An arginine in a loop is the most distinctive feature of this site: several neighboring parts of the binder converge on it. The target is a polymerase nucleotidyl transferase domain-containing protein, and the binder is a minibinder of 64 residues. Nothing described here has been made or tested in a laboratory; structures, contacts and effects on binding are all computed.

The target sequence: MSEKPEKTLYENQAEIWENAKKFLVEMVEDKPVVQEALVWASLAEGKFGLYEQEYRGQEGSDIDLVIVTDENYELPPEWKFTTVEKSCFDLYRVGKFMHEGHKHPIDGLIVFPSRHSLQEIRDMLSDRSKSVYLKSGESILNQYEDHSKK

The starting binder: MRLYNADGEDLSAEELRFVVSKYVEYDKKGKLPPSQKKILAYILKNFRDVFSAEEIAEMEAILQ

Co-folded model of the target and the binder:
């Protein structure tokens, strides 16, 4: 396989953030299975952009979520399992975000409160300096500081 | 249910073995959540030829 292409960042990261956040909040707010959710990685870090050429069916950056689930509910049927990531978290494709005619897939790392600890989540996120809550709860993510204070 | 990679294609044998190996490891630390059992059951039903008899026995034991 060829290497991942270079990425050109969108000029206005604040605009993309505001649009994406609105979309993401609406996506998770009304799902009882979603107890808590945050966004991290490229979008949260202001590094959202387009590859110079399409890479594995993707035009640019993924939107990356951490989703703490209520295990009494089934995952939404439209969420599509992809793999196990970071040695212990299931990765699901949970949607797509369209920006300026470009498709940005949304991936969610699934947290099960009965199996995953706050320390495992901290370890998963330790490589990235920013995360932003989309849906807060009184459980695992409540103890993780919100880095998007404004 | 259908399993597929980010490109919309079926998971390779290597990808399937990786997922199963993680779920077997997971089950040793506590019972798998229902969503993970559904994935494991789908893999066992549709990709049996990818796995050894020993691996199949492990998957069947988890799904009891």
């Amino acid at each position: 396989m060829s290497e991942k292409p270079e990425k050109t960042l969108y000029e206005n990261q604040a605009e993309i953030w505001e649009n994406a956040k609105k979309f993401l909040v609406e996506m998770v707010e009304d799902k009882p299975v979603v107890q808590e959710a945050l966004v991290w990685a490229s979008l949260a870090e202001g590094k959202f952009g387009l590859y110079e050429q399409e890479y594995r069916g993707q035009e640019g950056s993924d939107i990356d979520l951490v989703i703490v689930t209520d295990e009494n509910y089934e995952l939404p049927p439209e969420w599509k399992f992809t793999t196990v990531e970071k040695s212990c978290f299931d990765l699901y494709r949970v949607g797509k975000f369209m920006h300026e005619g470009h498709k940005h897939p949304i991936d969610g790392l699934i947290v099960f409160p009965s199996r995953h600890s706050l320390q495992e989540i901290r370890d998963m996120l330790s490589d990235r300096s920013k995360s932003v809550y989309l849906k807060s709860g009184e459980s695992i993510l409540n103890q993780y500081e919100d880095h998007s204070k404004k | 249910m259908r399993l597929y990679n980010a490109d919309g294609e079926d998971l390779s044998a290597e990808e399937l073995r990786f997922v199963v190996s993680k779920y077997v490891e997971y089950d040793k630390k506590g019972k798998l959540p229902p969503s993970q059992k559904k994935i494991l059951a789908y893999i066992l039903k549709n990709f049996r030829d990818v796995f050894s008899a020993e691996e199949i026995a492990e998957m069947e034991a988890i799904l009891q």

The arginine is the target's Arg115. In the starting model, the binder's Tyr26, Gly30, Lys31 and Pro33 all contact it. Nearby, the target offers a strand with greasy Phe81 and Val84, then Cys88 and acidic Asp90. The binder covers this strand with two helices, helix 1 and helix 2, and the loops beside them. Each candidate below alters the running best, which is replaced only when a candidate outranks it. Try to guess each outcome from the contacts before reading on.

The first candidate carries V24K, in helix 1 of the binder. Val24 has no steady contact with the target. The candidate ranks lower, and the starting design remains the running best. Lys24 finds no steady partner either, while the binder's Gln36 stops packing on the target's Asp90. The contacts do not show why a change at position 24 should cause that.

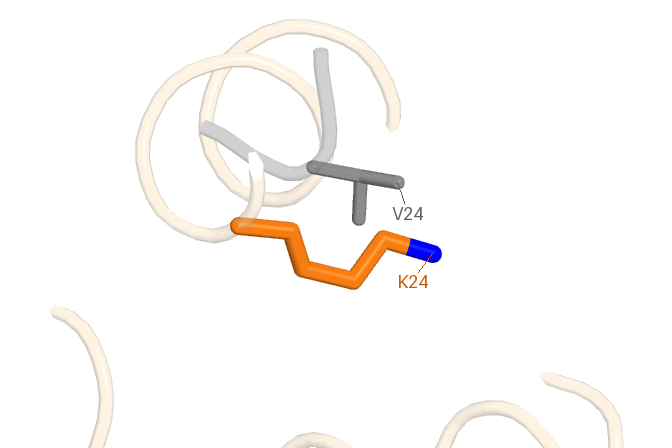
Close-up of V24K, with the old side chain in gray and the new one in orange; no target residue, which would be blue, is close enough to be drawn. Here and below, any dashes link polar atoms that lie close in one sampled model; some don't hold up in repeat predictions, and the text doesn't count them.

Next come P33V, Q36Y and K38R together. Pro33, in the loop between the helices, packs on the target's Phe112 and Arg115. In helix 2, Gln36 hydrogen-bonds to Asp90 and packs on Asp90 and Phe112, while Lys38 forms a salt bridge with Glu74. The combination is predicted to be severely damaging. The model settles on no reliable pose, so new contacts cannot be read. K38R keeps the positive charge, so charge loss there is an unlikely cause; the other two changes cannot be separated.

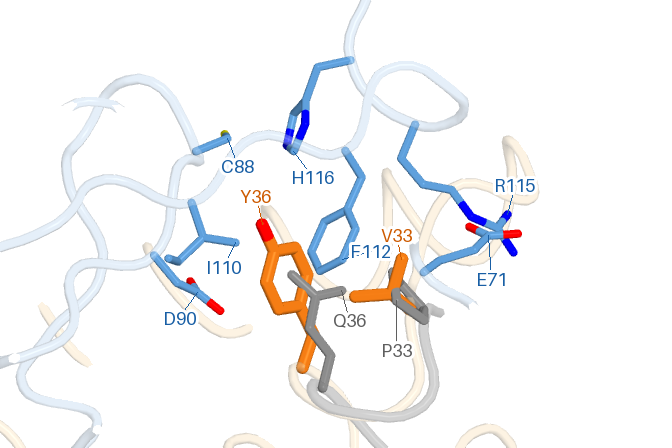
Close-up of Q36Y and P33V, with the target's Asp90, Phe112 and Arg115 among the residues drawn.

The next candidate combines F18E, V19I and P33F. In helix 1, Phe18 packs on the target's Val84 and Val19 on Phe81; Pro33 packs on Phe112 and Arg115. It ranks far lower, again without a dependable pose. Placing a charged glutamate where Phe18 meets a nonpolar valine probably hurts, though the share of each change is unknown.

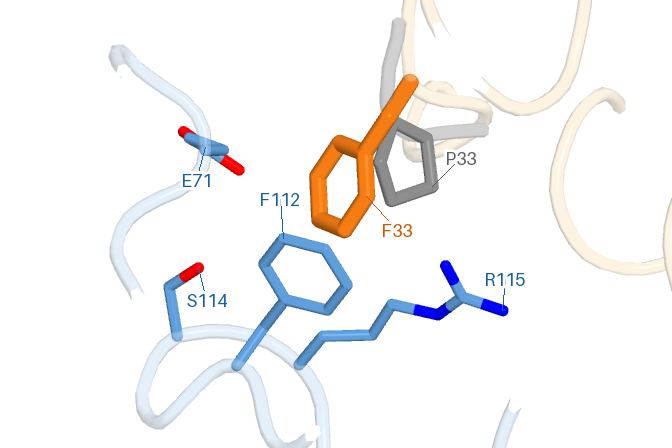
Close-up of P33F, with the target's Glu71, Phe112, Ser114 and Arg115.

V19I now stands alone. Val19 packs on the target's Phe81, and isoleucine is only slightly larger. The change is computed to be unfavorable. Ile19 does reach both Phe81 and Val84, and the binder's Tyr4 gains packing on Thr82, but Lys22 loses Val84, Tyr26 loses Cys88 and Gln36 loses its packing on Asp90. Perhaps the added bulk costs more around it than it earns locally.

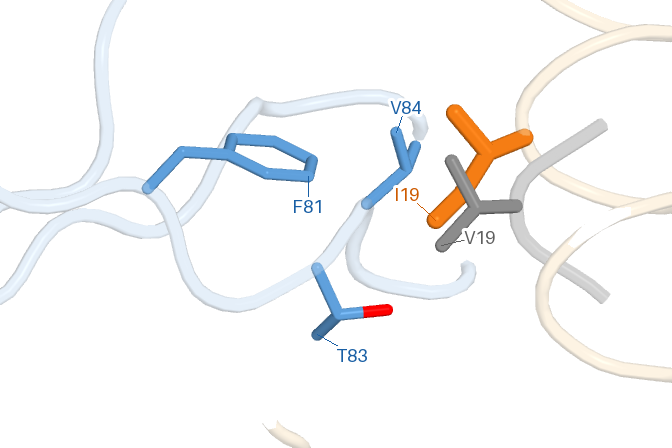
Close-up of V19I, with the target's Phe81, Thr83 and Val84.

L11M, Y26L and Q36F follow as a set. Leu11, in a loop, only grazes the target's Thr82. Tyr26, in helix 1, packs on Cys88 and Arg115, hydrogen-bonds to Arg115 through its backbone and also hydrogen-bonds to His116. Gln36 hydrogen-bonds to Asp90 and packs on it and Phe112. A large predicted loss follows, with no trustworthy pose. Both Y26L and Q36F remove polar groups that have partners, a likely but unproven cause.

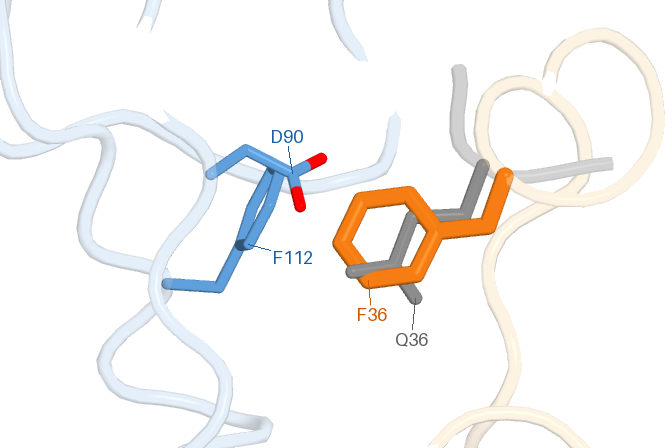
Close-up of Q36F, with the target's Asp90 and Phe112.

Another candidate joins G30E, L32Y and Q36H. Gly30 gives a backbone hydrogen bond to the target's Arg115, Leu32 lightly touches the same arginine, and Gln36 holds Asp90 and Phe112 as before. Taken together, the changes are computed to be strongly unfavorable, and the binding pose is lost to view. Glycine has no side chain, so adding one at position 30 may disturb the loop, but this set cannot confirm it.

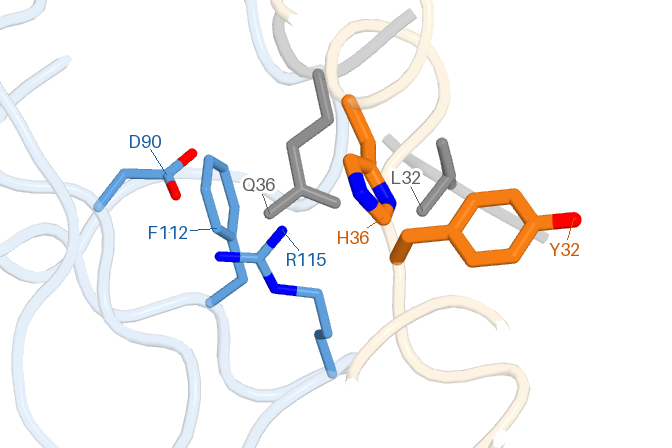
Close-up of Q36H and L32Y, with the target's Asp90, Phe112 and Arg115.

Y4L, G30D and Q36Y are then tried together. Tyr4, in a loop near the start of the binder, packs on the target's Lys80; Gly30 and Gln36 make the contacts just described. This candidate ranks far below the running best, and its pose cannot be relied on. Leucine lacks tyrosine's aromatic ring and hydroxyl, which may weaken the hold on Lys80, but three changes share the blame.

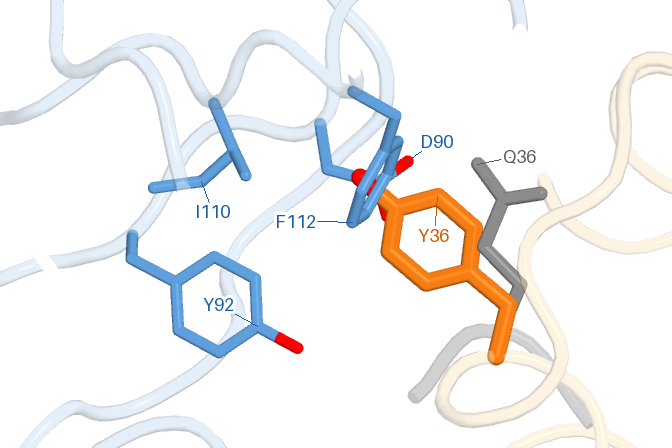
Close-up of Q36Y, the variant laid onto the earlier design's pose, with the target's Asp90, Tyr92, Ile110 and Phe112.

A single change, N5E, tests a loop residue that only brushes the target's Thr82. It is predicted to be damaging, though not as drastically as the last few sets. Glu5 has no steady contact, and the whole pose shifts. Phe18 gains Lys86, Lys22 trades Val84 for Cys88, and Lys31 gains Ser114 but gives up its backbone hydrogen bond to Arg115; Tyr26 loses Cys88. Those losses fit the lower rank, but the contacts do not reveal what sets off the shift.

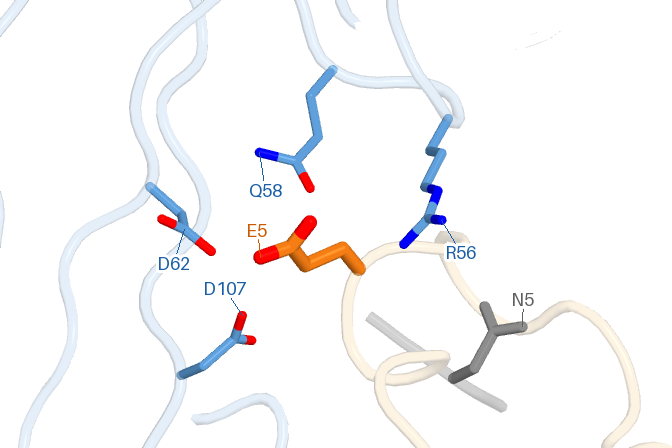
Close-up of N5E, the old binder laid onto the new pose, with the target's Arg56, Gln58, Asp62 and Asp107.

Y4K, S35N and I39F come next. Tyr4 packs on the target's Lys80; in helix 2, Ser35 packs on Leu75 and Ile39 on Phe81. The result is a large predicted loss, and the model offers no firm pose. Y4K sets lysine against lysine, and this repulsion between like charges is a plausible contributor.

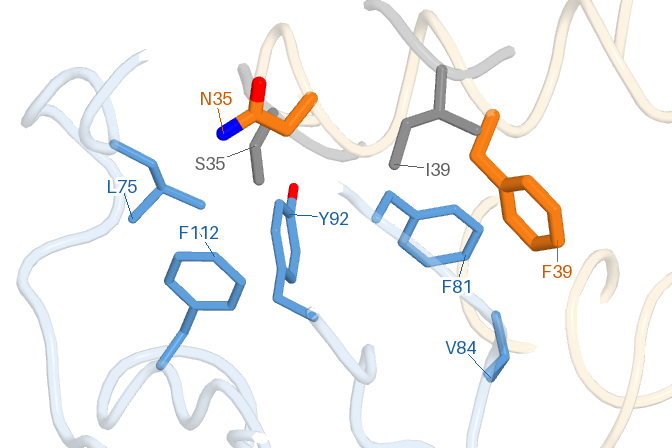
Close-up of I39F and S35N, with the target's Leu75, Phe81 and Phe112 among the residues drawn.

Y26L returns, this time alone. Tyr26 packs on the target's Cys88 and Arg115 and hydrogen-bonds to both Arg115, through its backbone, and His116. By itself the change is computed to be highly unfavorable, with no clear pose remaining. Leucine is greasy but has neither an aromatic ring nor a polar group, and losing one or both probably matters.

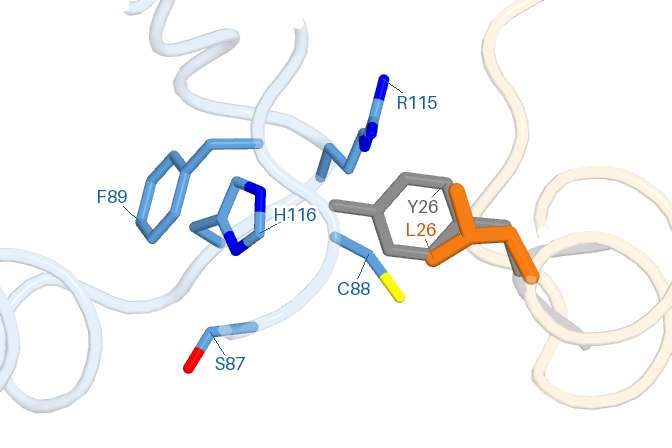
Close-up of Y26L, with the target's Ser87, Cys88, Phe89, Arg115 and His116.

Y4S, L11M and V19S make another set. Tyr4 packs on the target's Lys80, Leu11 skims Thr82, and Val19 packs on Phe81. It ranks far lower and yields no pose worth reading. Serine is smaller than tyrosine and more polar than valine, so two packing contacts are probably weakened at once.

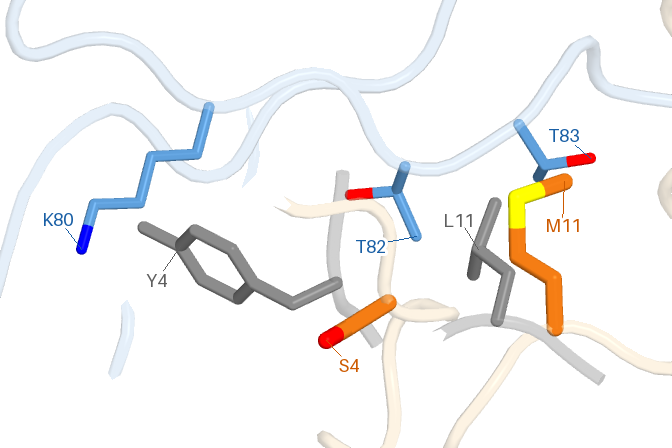
Close-up of Y4S and L11M, with the target's Lys80, Thr82 and Thr83.

K29E reverses a charge near the end of helix 1, where Lys29 makes only slight contact with the target's Arg115. Simple charge pairing would seem to welcome glutamate beside arginine. Yet the change is predicted to be badly damaging, and the pose becomes uncertain. The contacts do not explain this result.

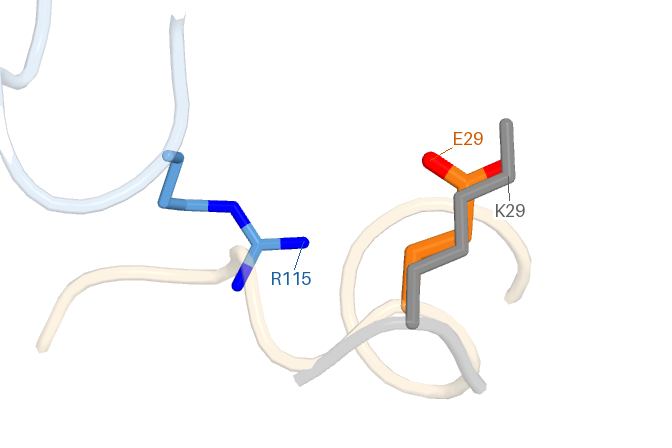
Close-up of K29E, the variant laid onto the earlier design's pose, with the target's Arg115.

L32F enlarges a loop residue that lightly touches Arg115. The predicted loss is large, and the modelled complex has no reliable arrangement. The bulkier aromatic ring may not fit beside Arg115.

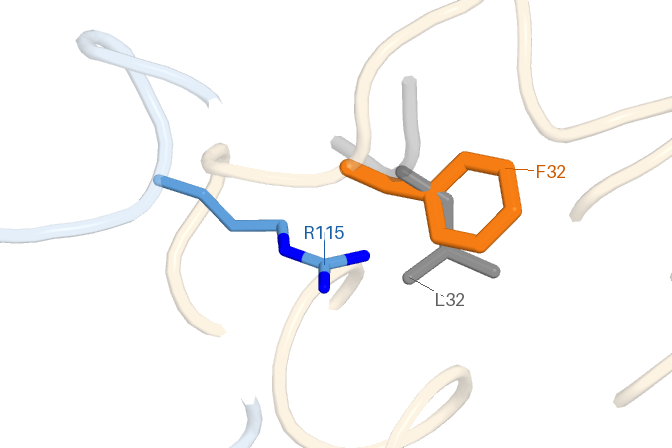
Close-up of L32F, with the target's Arg115.

V19L revisits the valine that packs on the target's Phe81. This candidate falls far behind the running best, and its pose is unresolved. As with isoleucine, the extra size may be the problem, although the larger drop suggests that side-chain shape matters too.

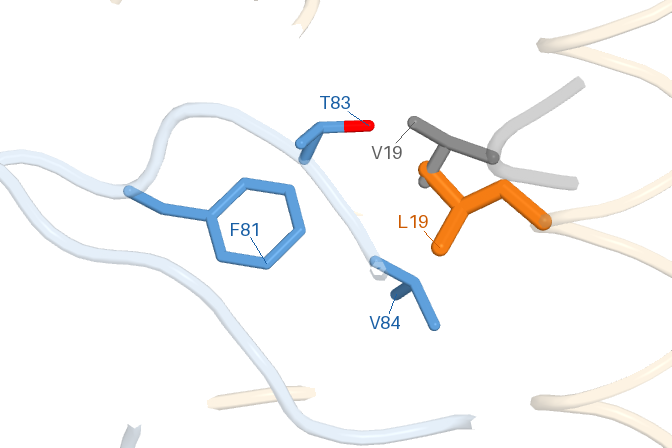
Close-up of V19L, with the target's Phe81, Thr83 and Val84.

V19A, Y26H and P33N are combined next. Val19 packs on Phe81, Tyr26 engages Cys88, Arg115 and His116, and Pro33 packs on Phe112 and Arg115. The set is computed to be very unfavorable, without a settled pose. All three replacements are smaller or more polar than what they replace, so weaker packing is a reasonable suspicion.

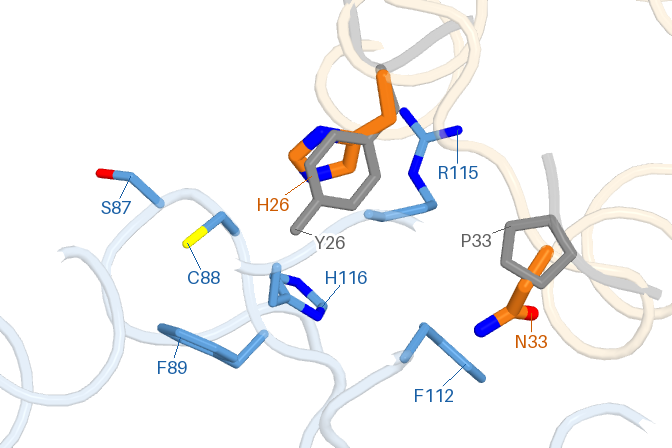
Close-up of Y26H and P33N, the variant laid onto the earlier design's pose, with the target's Cys88, Phe112, Arg115 and His116 among the residues drawn.

A6Q, Y26W and I39R follow. Ala6, in a loop, grazes the target's Gln58, Thr82 and Arg93; Tyr26 has the contacts given above; Ile39 packs on Phe81. The candidate ranks far lower, and no pose can be trusted. I39R puts a charge where a greasy side chain met Phe81, a likely weakness, but the set does not isolate it.

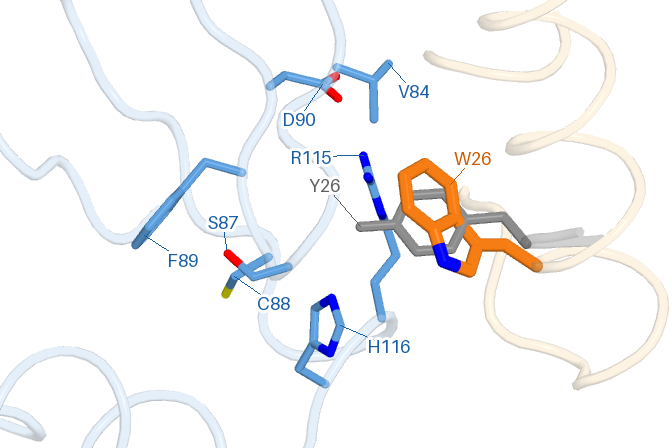
Close-up of Y26W, with the target's Cys88, Arg115 and His116 among the residues drawn.

A6E, Y26W and K31R form the next set. Ala6 and Tyr26 start from the same contacts, and Lys31 makes a backbone hydrogen bond to Arg115. Here the predicted gain is large, and this candidate becomes the running best. Trp26 still packs on Cys88 and Arg115 and keeps the backbone hydrogen bond, though the contact with His116 is gone. Arg31 keeps its backbone bond, Glu6 only grazes the target, and Phe18 loses Val84. Tryptophan's broad aromatic surface may help, but the credit belongs to the set.

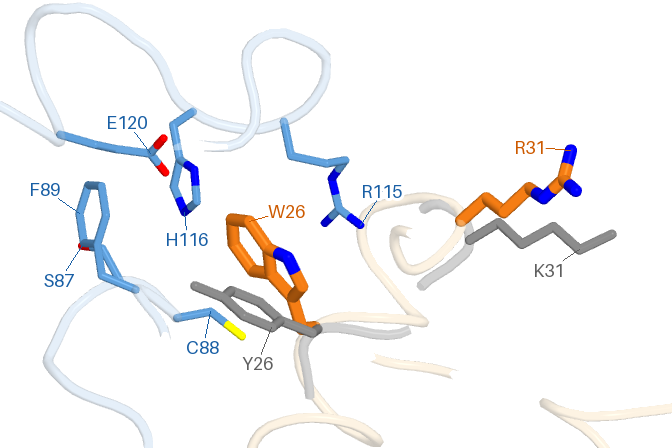
Close-up of Y26W and K31R, with the target's Cys88, Arg115, His116 and Glu120 among the residues drawn.

P33A is made on this new running best, where Pro33 packs on the target's Phe112 and Arg115. It is predicted to be advantageous, a plain gain, and takes over as the running best. Ala33 keeps Phe112 but not Arg115. Elsewhere, Phe18 regains Val84, Trp26 adds Ser87, and Arg31's side chain hydrogen-bonds to the backbone of Arg115. In exchange, Val19 loses Val84, Tyr23 loses Cys88, and Trp26 loses its backbone bond to Arg115. The smaller side chain may let its neighbors resettle.

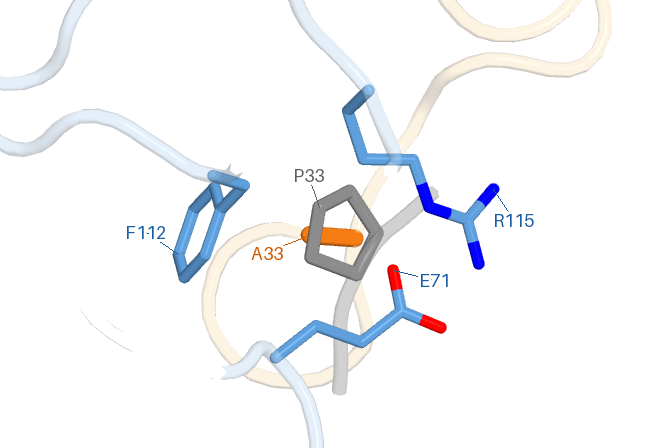
Close-up of P33A, with the target's Glu71, Phe112 and Arg115.

The last running best is the overall best, and it ranks far above the start: MRLYNEDGEDLSAEELRFVVSKYVEWDKKGRLAPSQKKILAYILKNFRDVFSAEEIAEMEAILQ

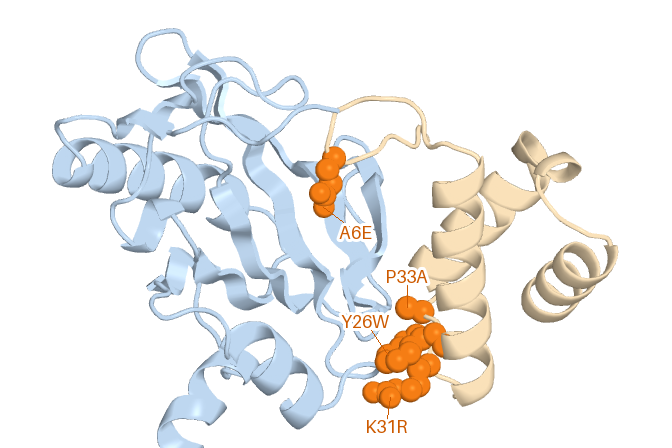
The whole final complex, with the target in pale blue, the binder in pale orange, and the side chains that differ from the start as orange spheres.

What does this target want from a binder? The predictions favor a compact greasy patch, with Phe18 on Val84 and Val19 and Ile39 on Phe81. At position 19, both larger side chains tried alone rank lower, so valine looks like the best size. Position 26 favors an aromatic residue: leucine alone fails badly, while tryptophan appears in the best design but also in a failed set, so it is no guarantee.

Around Arg115, the predictions favor the backbone hydrogen bonds of Gly30 and Leu32, with Arg31 adding its own bond and a salt bridge to Glu120. Keep leucine at 32, since phenylalanine there is costly, and keep Lys29 positive. A small alanine at 33 is favored in the improved design. In helix 2, a polar Gln36 to hold Asp90 and a positive Lys38 to pair with Glu74 are sensible choices, though changes there were tried only in sets. The same doubt applies to Tyr4 on Lys80. Glu6 also deserves caution: it sits near Glu85, a like charge, and its own effect was never isolated. Above all, avoid adding bulk or reversing charge merely because a residue barely touches the target.